Biochemist: The target is a putative MerR-family transcriptional regulator from Actinomycetes: MDDPVHASCGEPVVDPLAGEDCAGTLTIAEAAAATGVSTHTLRYYERAGLMRDPVARATSQHRRYSADDIRWVTFLTRLRMTGMPIREMARYARLAGAGEGNEADRLALLTEHRRRVLERLDEVQRNLAAIDKKIAVYQERIDR

The starting design is a 63-residue minibinder: MFEELDDFDKKIYKIFLEELSKPDEEISKEDKRSLLKWHYEDVKREGDPVAIEAFEELVKKYL

Co-folded model of the target and the binder:
């Protein structure tokens, strides 16, 4: 017989053997701090189907984030910050959650995203070159 | 029109409507803007006029 009190995540501590419940998991506030996104973004990731695996719930029904969840959220956030559409992120998450055998599909999604990111990087670099020329003009005027 | 949105956009629309309706004490205006702007920029880029109209209404009301 396993005592569910000492094993349950988020359960009130009433057993001296309960100690640190849910070792290796984080609350939503801790996960937000660890990943740099808001708690509402974390809830949105789950509701929009962006989490690879279901987010665990403590007996209190509060969300508990594993180390794997934190790594996943960090990766998702990089995809978001590089401009991947949410629809594509959701498809990627579904493929990743389906286990082995779809690596080619996942690779194709990321490869096409990389291509689009490189196009944007090139455009930013061209714009930077124009800014550099303007800076050089003003620097020359100041140095005279 | 909502009914003409695809299933994914309907899902996102419902999430945004629910979250944006909460008081600012529960979800700050800045968090509301961040969530909505993310998908709205994708919708504009894709060019579907039904989706643009639907999410533009949310932008106008809550941003």
């Amino acid at each position: 017989m396993d005592d569910p009190v000492h094993a349950s995540c988020g359960e009130p501590v009433v057993d001296p053997l309960a100690g640190e419940d849910c070792a290796g998991t984080l609350t939503i506030a801790e996960a937000a701090a660890a990943t740099g996104v808001s708690t509402h973004t974390l809830r949105y990731y789950e509701r929009a189907g962006l989490m690879r695996d279901p987010v665990a719930r403590a007996t209190s029904q509060h969300r508990r984030y594993s180390a794997d969840d934190i790594r996943w959220v960090t990766f998702l956030t990089r995809l978001r910050m590089t401009g991947m559409p949410i629809r594509e992120m959701a498809r990627y998450a579904r493929l990743a959650g389906a286990g082995e055998g779809n690596e080619a599909d996942r690779l194709a999604l990321l490869t096409e995203h990389r291509r689009r990111v490189l196009e944007r990087l090139d455009e930013v670099q061209r714009n930077l070159a124009a800014i550099d020329k303007k800076i050089a003009v003003y620097q020359e005027r100041i140095d005279r | 029109m909502f009914e003409e949105l695809d299933d994914f956009d309907k899902k996102i629309y419902k999430i945004f409507l629910e979250e944006l309706s909460k008081p600012d004490e529960e979800i700050s205006k800045e968090d509301k803007r961040s969530l909505l702007k993310w998908h709205y920029e994708d919708v504009k880029r894709e060019g579907d006029p039904v989706a643009i109209e639907a999410f533009e209404e949310l932008v106008k009301k809550y941003l």

How does it sit?

Structural biologist: Its first helix lays Phe8 against target Ile86, Arg87 and Ala90, and Ile12, Ile15 and Phe16 along the target's Tyr44–Ala48 stretch. Nearby acidic residues pair with target Arg47 and Arg87. Its second helix sets Trp38 among target Tyr44, Tyr45, Arg80, Ile86 and Met89.

Every structure, gain, loss and tie here is a computational estimate, not a measurement. Each trial alters the best design so far, called the template.

Biochemist: Binder Ile15 rests against target Tyr44, Arg47 and Ala48. Does I15Q improve predicted binding?

Structural biologist: No, it is a regression. The variant cannot be placed reliably, so its contacts are unknown. A polar amide probably suits this largely nonpolar patch poorly.

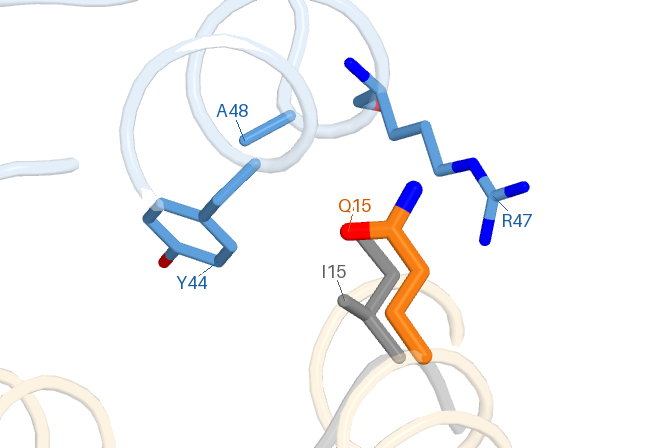
I15Q beside target Tyr44, Arg47 and Ala48, with the old side chain gray, the new one orange and target residues blue. Only one of the repeated predictions is pictured each time, with dashes for its possible hydrogen bonds; some don't hold up in repeat predictions, and the text doesn't count them.

Biochemist: Binder Asp42 touches target Pro85 and hydrogen-bonds to the Ile86 backbone. Does D42S make a weaker binder?

Structural biologist: No, a stronger one is predicted, and it becomes the template. Serine keeps only the Pro85 contact, but binder Asp31 gains a hydrogen bond to target Ser38, and binder Arg45 to the target's Gly83 backbone. A small, neutral residue may let the helix settle better.

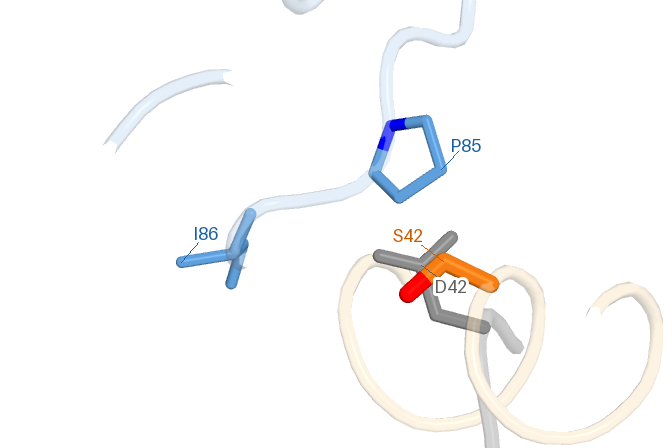
D42S beside target Pro85 and Ile86.

Biochemist: Binder Asp31 now meets target Ser38 and His40. What is expected of D31E?

Structural biologist: Binding is likely comparable, so the template stays. Glutamate preserves both contacts, suggesting the extra length is tolerated.

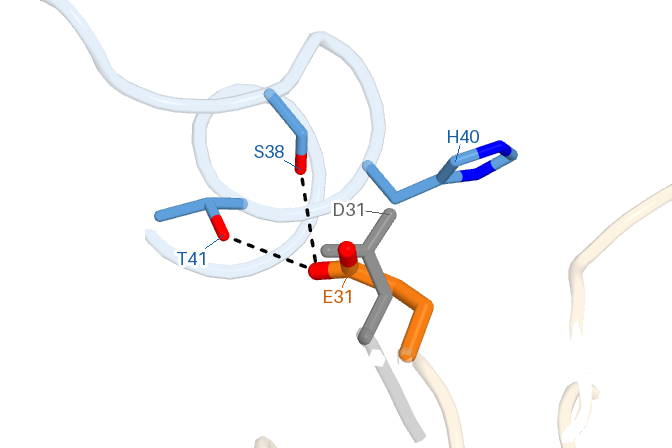
D31E with target Ser38, His40 and Thr41.

Biochemist: Binder Glu19 touches target His40 and pairs with Arg47, binder Ser28 lies in a loop without lasting contact, and binder Arg45 bonds to the target's Gly83 backbone. How does E19D/S28D/R45K rank against the template?

Structural biologist: Far above it in predicted binding, and all three substitutions carry forward. Their contacts are unchanged, while binder Lys11 and Ser34 lose hydrogen bonds to the target. The contacts don't explain the gain, and no single substitution can be credited.

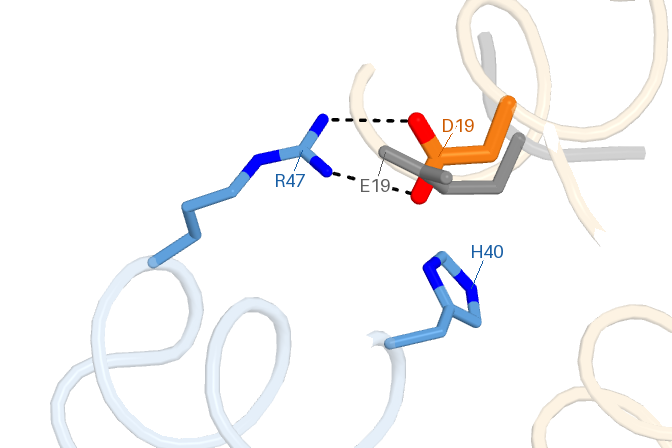
E19D near target His40 and Arg47.

Biochemist: Binder Lys32, on the second helix, only grazes target His40. What is the predicted consequence of K32T?

Structural biologist: Decline. Threonine hydrogen-bonds to His40, which gains contact with binder Asp28 but loses binder Asp19. That exchange may cost more than the new bond provides.

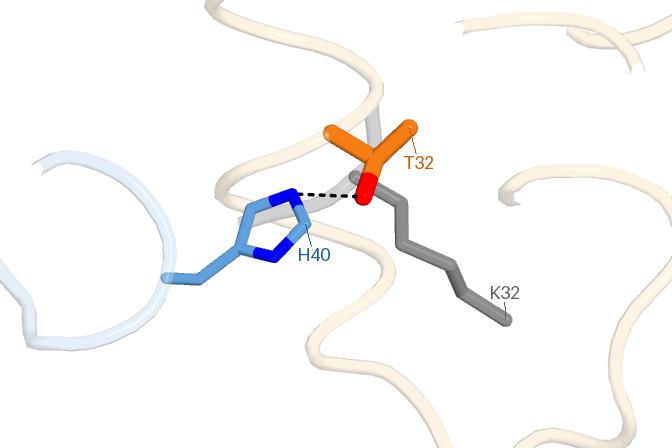
K32T next to target His40.

Biochemist: Binder Glu18, on the first helix, forms a salt bridge with target Arg47. Is E18S an improvement?

Structural biologist: No, modelled binding is neither better nor worse, and Glu18 stays. Serine makes no persistent contact. The bridge seems dispensable, perhaps because binder Asp19 also pairs with that arginine.

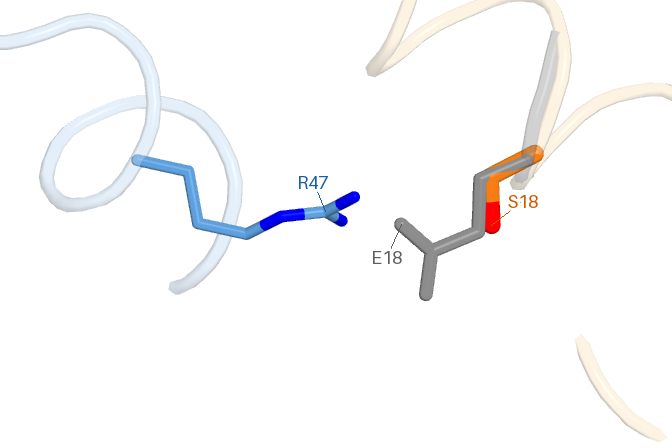
E18S next to target Arg47.

Biochemist: Binder Asp9 and Glu46 pair with target Arg87, the latter also touching Pro85, while binder Trp38 fills the pocket between target Tyr44 and Ile86. Does D9E/W38L/E46Q weaken binding?

Structural biologist: Yes, it is predicted to. Glu9 keeps its salt bridge, Gln46 loses the pairing, and Leu38 reaches only target Arg80 and Ile86. An emptier pocket or the lost charge could be responsible, but this trial cannot separate them.

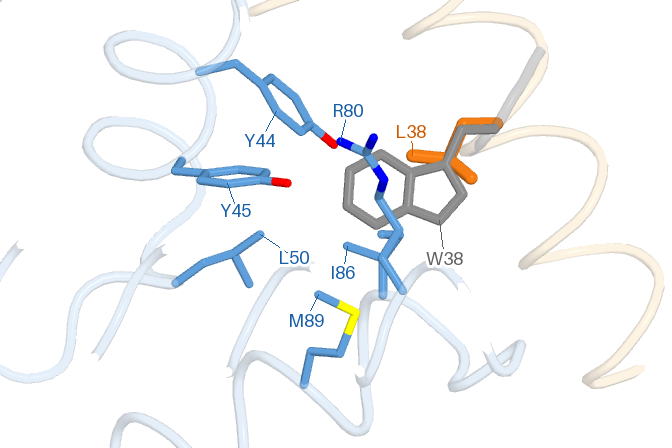
W38L among target Tyr44, Tyr45, Leu50, Arg80, Ile86 and Met89.

Biochemist: In the current template, binder Ser42 touches target Pro85 and does bond to the Ile86 backbone. What is expected of S42F?

Structural biologist: Binding is likely impaired. Phenylalanine still meets Pro85 but loses the hydrogen bond. Despite some new contacts elsewhere, binder Lys45 loses its bond to target Gly83, and binder Glu46 its salt bridge. The bulky ring may displace this part of the helix.

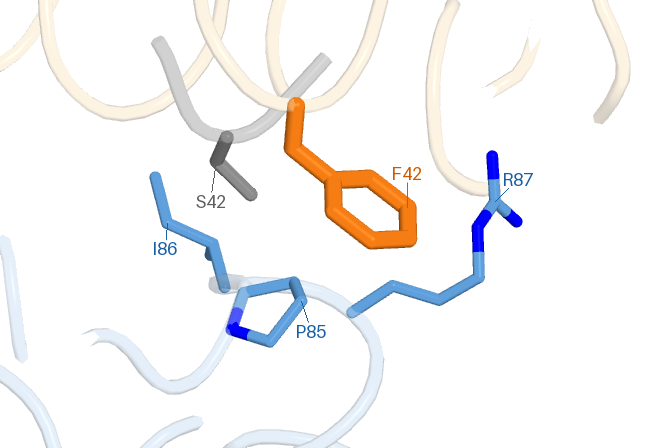
S42F beside target Pro85, Ile86 and Arg87.

Biochemist: Binder His39, on the second helix, leans on target Ile86. Where does H39A rank?

Structural biologist: Above the template in predicted binding, so it takes over. Alanine hardly reaches Ile86, but binder Ser34 regains its hydrogen bond to target Arg80, and binder Ile15 and Lys45 pick up target Ala48 and Pro85, respectively. Removing the ring may let other residues seat more closely.

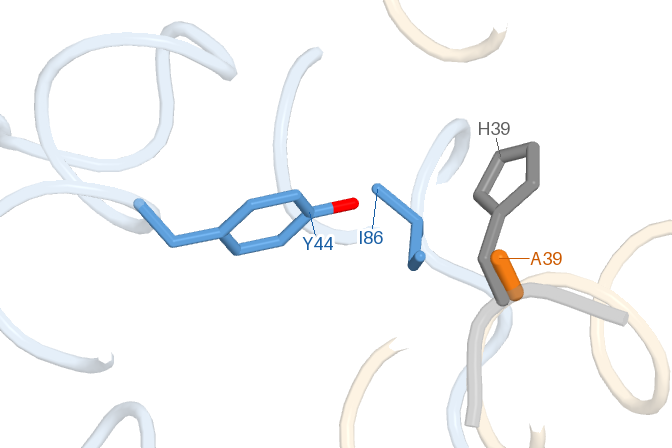
H39A with target Tyr44 and Ile86.

Biochemist: Binder Phe8 lies against target Ile86, Arg87 and Ala90. Briefly, what does F8D do to predicted binding?

Structural biologist: A steep decline. Aspartate merely brushes Arg87. A complementary charge apparently cannot replace a ring that covers nonpolar surface.

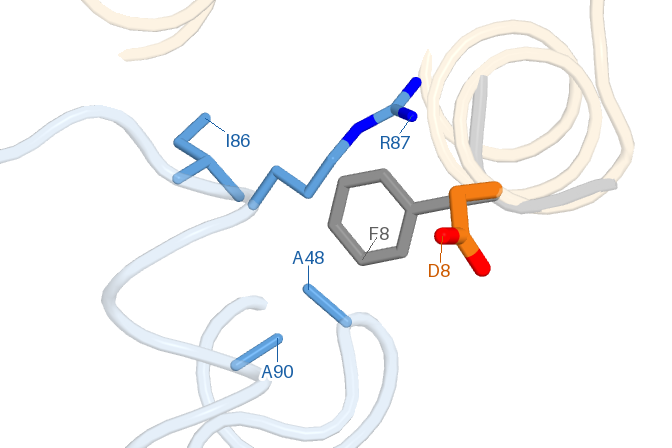
F8D near target Ala48, Ile86, Arg87 and Ala90.

Biochemist: Binder Phe8 covers that patch, Leu35 touches target Thr41 and Tyr44, and the pocket around binder Trp38 now includes target Leu50. Does F8R/L35F/W38K improve binding?

Structural biologist: No, a large regression is predicted, with no trustworthy placement on the target. Putting positive charges on nonpolar surfaces near target arginines is plausibly costly, though no substitution can be blamed individually.

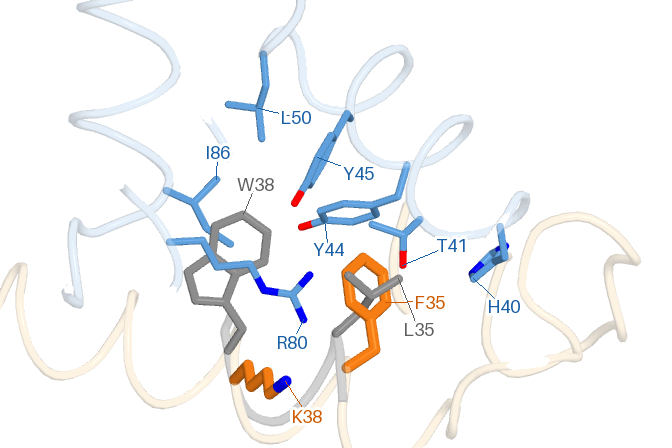
W38K and L35F, overlaid on the template's pose, near target Thr41, Tyr44, Arg80 and Ile86.

Biochemist: Binder Ile15 touches target Tyr44, Arg47 and Ala48 in this template too. Does I15V make a weaker binder?

Structural biologist: Yes, far weaker by prediction. Valine keeps Tyr44 and Arg47, even adding a hydrogen bond from its backbone to the arginine, but loses Ala48. Together with I15Q, this suggests the site needs both nonpolar character and isoleucine's reach.

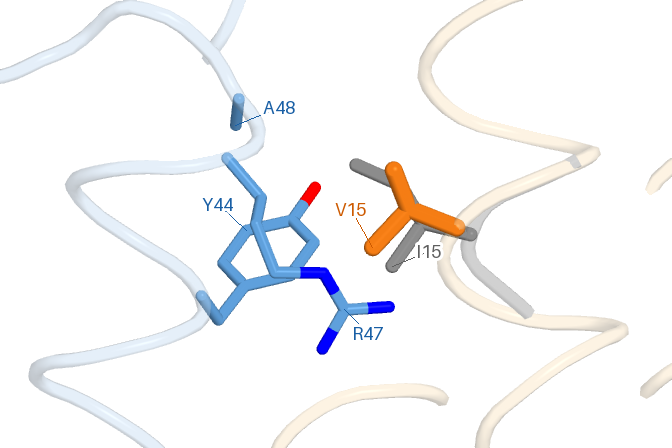
I15V against target Tyr44, Arg47 and Ala48.

Biochemist: Its neighbour Phe16 rests on target Tyr44. What is the expected outcome of F16Y?

Structural biologist: Likely impaired binding. Tyrosine keeps the contact and adds a hydrogen bond to Tyr44. Stripping water from the hydroxyl might outweigh that bond, but the contacts alone don't explain the loss.

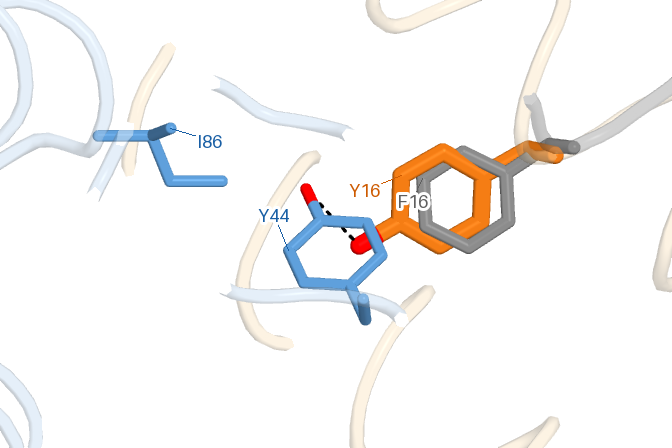
F16Y with target Tyr44 and Ile86.

Biochemist: Binder Asp6, in a loop, pairs with target Arg87. Binder Phe8 and Ser42 both touch target Ile86 and its neighbours. How does D6S/F8E/S42W rank?

Structural biologist: Far below the template in predicted binding, and no dependable bound arrangement emerges. That agrees with F8D and S42F, although the share of each substitution is unknown.

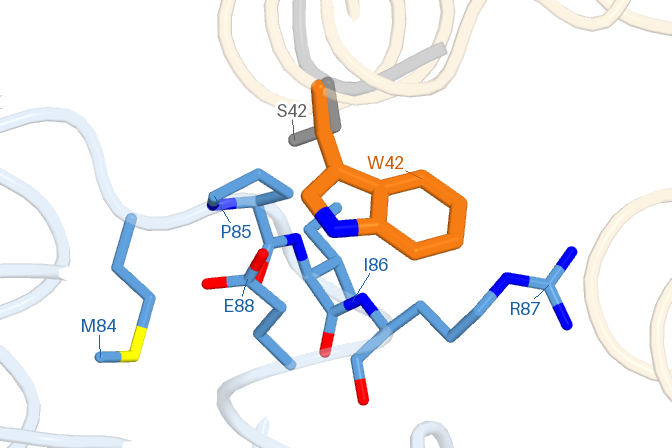
S42W, overlaid on the template's pose, beside target Met84 through Glu88.

Biochemist: Binder Trp38 contacts target Tyr44, Tyr45, Leu50, Arg80, Ile86 and Met89. What is the predicted effect of W38F?

Structural biologist: None, or near enough, so tryptophan stays. Phenylalanine retains Arg80, Ile86 and Met89 while giving up the tyrosines and Leu50. A smaller aromatic ring seems sufficient here.

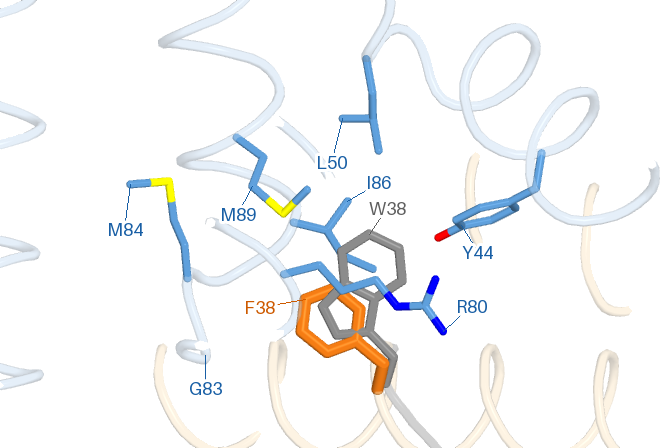
W38F among target Tyr44, Leu50, Arg80, Ile86 and Met89.

Biochemist: Binder Leu35, a helical turn away, sits against target Thr41 and Tyr44. Is L35V an improvement?

Structural biologist: No, a predicted regression. Valine keeps Tyr44 but loses Thr41. Its shorter reach probably matters, and its branching near the backbone is also less favorable in a helix.

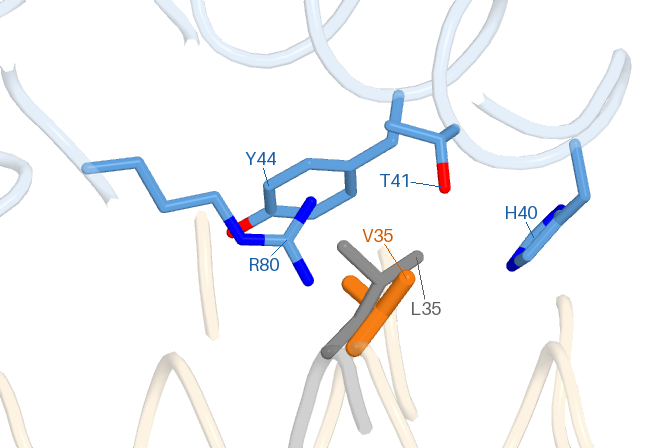
L35V near target His40, Thr41, Tyr44 and Arg80.

Biochemist: Binder Ser42 now nestles against target Pro85 and Ile86, bonding to the latter's backbone. Does S42D weaken binding?

Structural biologist: Yes, the prediction is weaker. Aspartate keeps those contacts, but binder Lys45 and Glu46 both lose target Pro85. With D42S and S42F, this points to a preference for a small, uncharged residue.

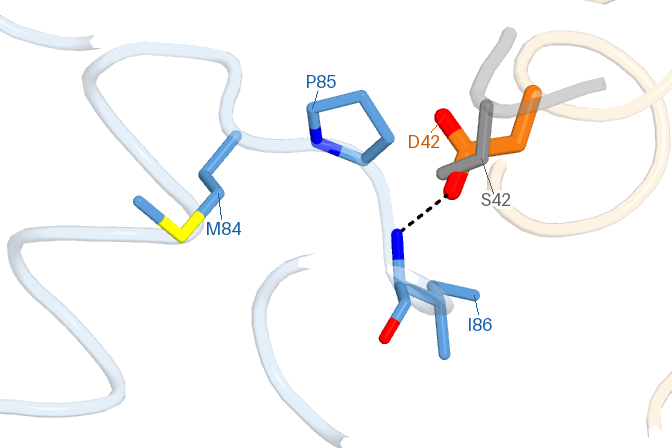
S42D beside target Met84, Pro85 and Ile86.

Biochemist: Binder Glu46, on the second helix, touches target Pro85 and forms a salt bridge with Arg87. What is expected of E46Y?

Structural biologist: Binding is likely impaired. Tyrosine touches both residues and hydrogen-bonds to the backbone of target Arg87 and Glu88, but the salt bridge is gone. Charge pairing seems worth more here, which also fits the trial containing E46Q.

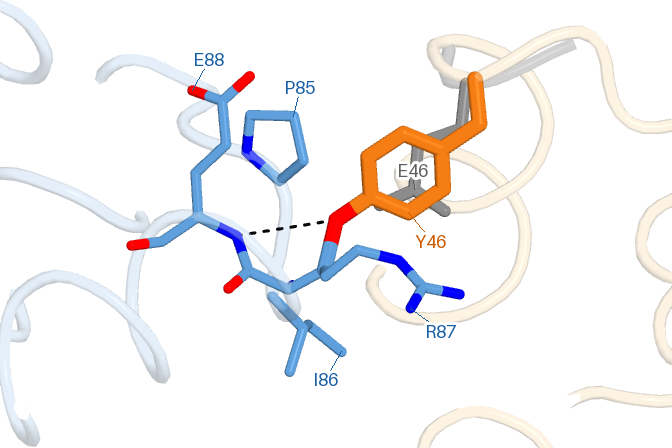
E46Y with target Pro85, Ile86, Arg87 and Glu88.

Biochemist: Which design is best overall?

Structural biologist: The one carrying E19D/S28D/H39A/D42S/R45K. It is predicted to bind far better than the start, with a confidently modelled interface.

Its sequence is: MFEELDDFDKKIYKIFLEDLSKPDEEIDKEDKRSLLKWAYESVKKEGDPVAIEAFEELVKKYL

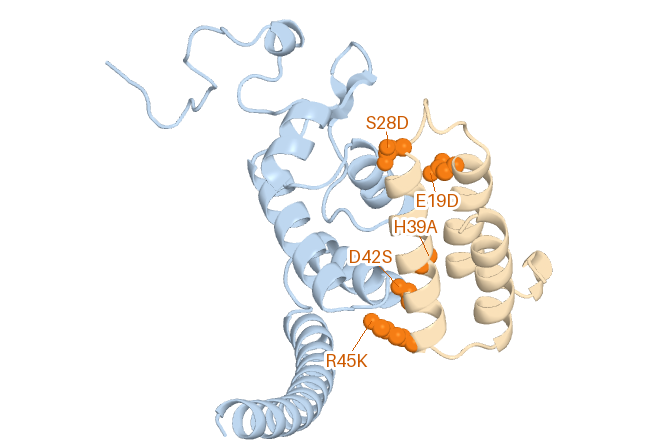
The final complex, with the target pale blue, the binder pale orange and side chains that differ from the start as orange spheres.

Biochemist: What does this target want from a binder?

Structural biologist: The predictions favor a nonpolar core spanning the target's Tyr44–Ala48 stretch and its Ile86 patch. On the binder, that means phenylalanine at 8 and 16, isoleucine at 15, leucine at 35, and tryptophan or phenylalanine at 38. Beside that core they favor small, neutral residues: alanine at 39 and serine at 42.

Around the edge, they favor acidic residues facing target Arg47 and Arg87, notably binder Glu46, although binder Glu18 appears dispensable. Binder Asp19, Asp28 and Lys45 are supported only as a set.

They disfavor adding charge or polarity to the core, shortening binder residues 15 or 35 to valine, and putting bulk or negative charge at 42. An extra hydrogen bond is not enough to recommend a substitution, since K32T, F16Y and E46Y all add hydrogen bonding yet lower predicted binding.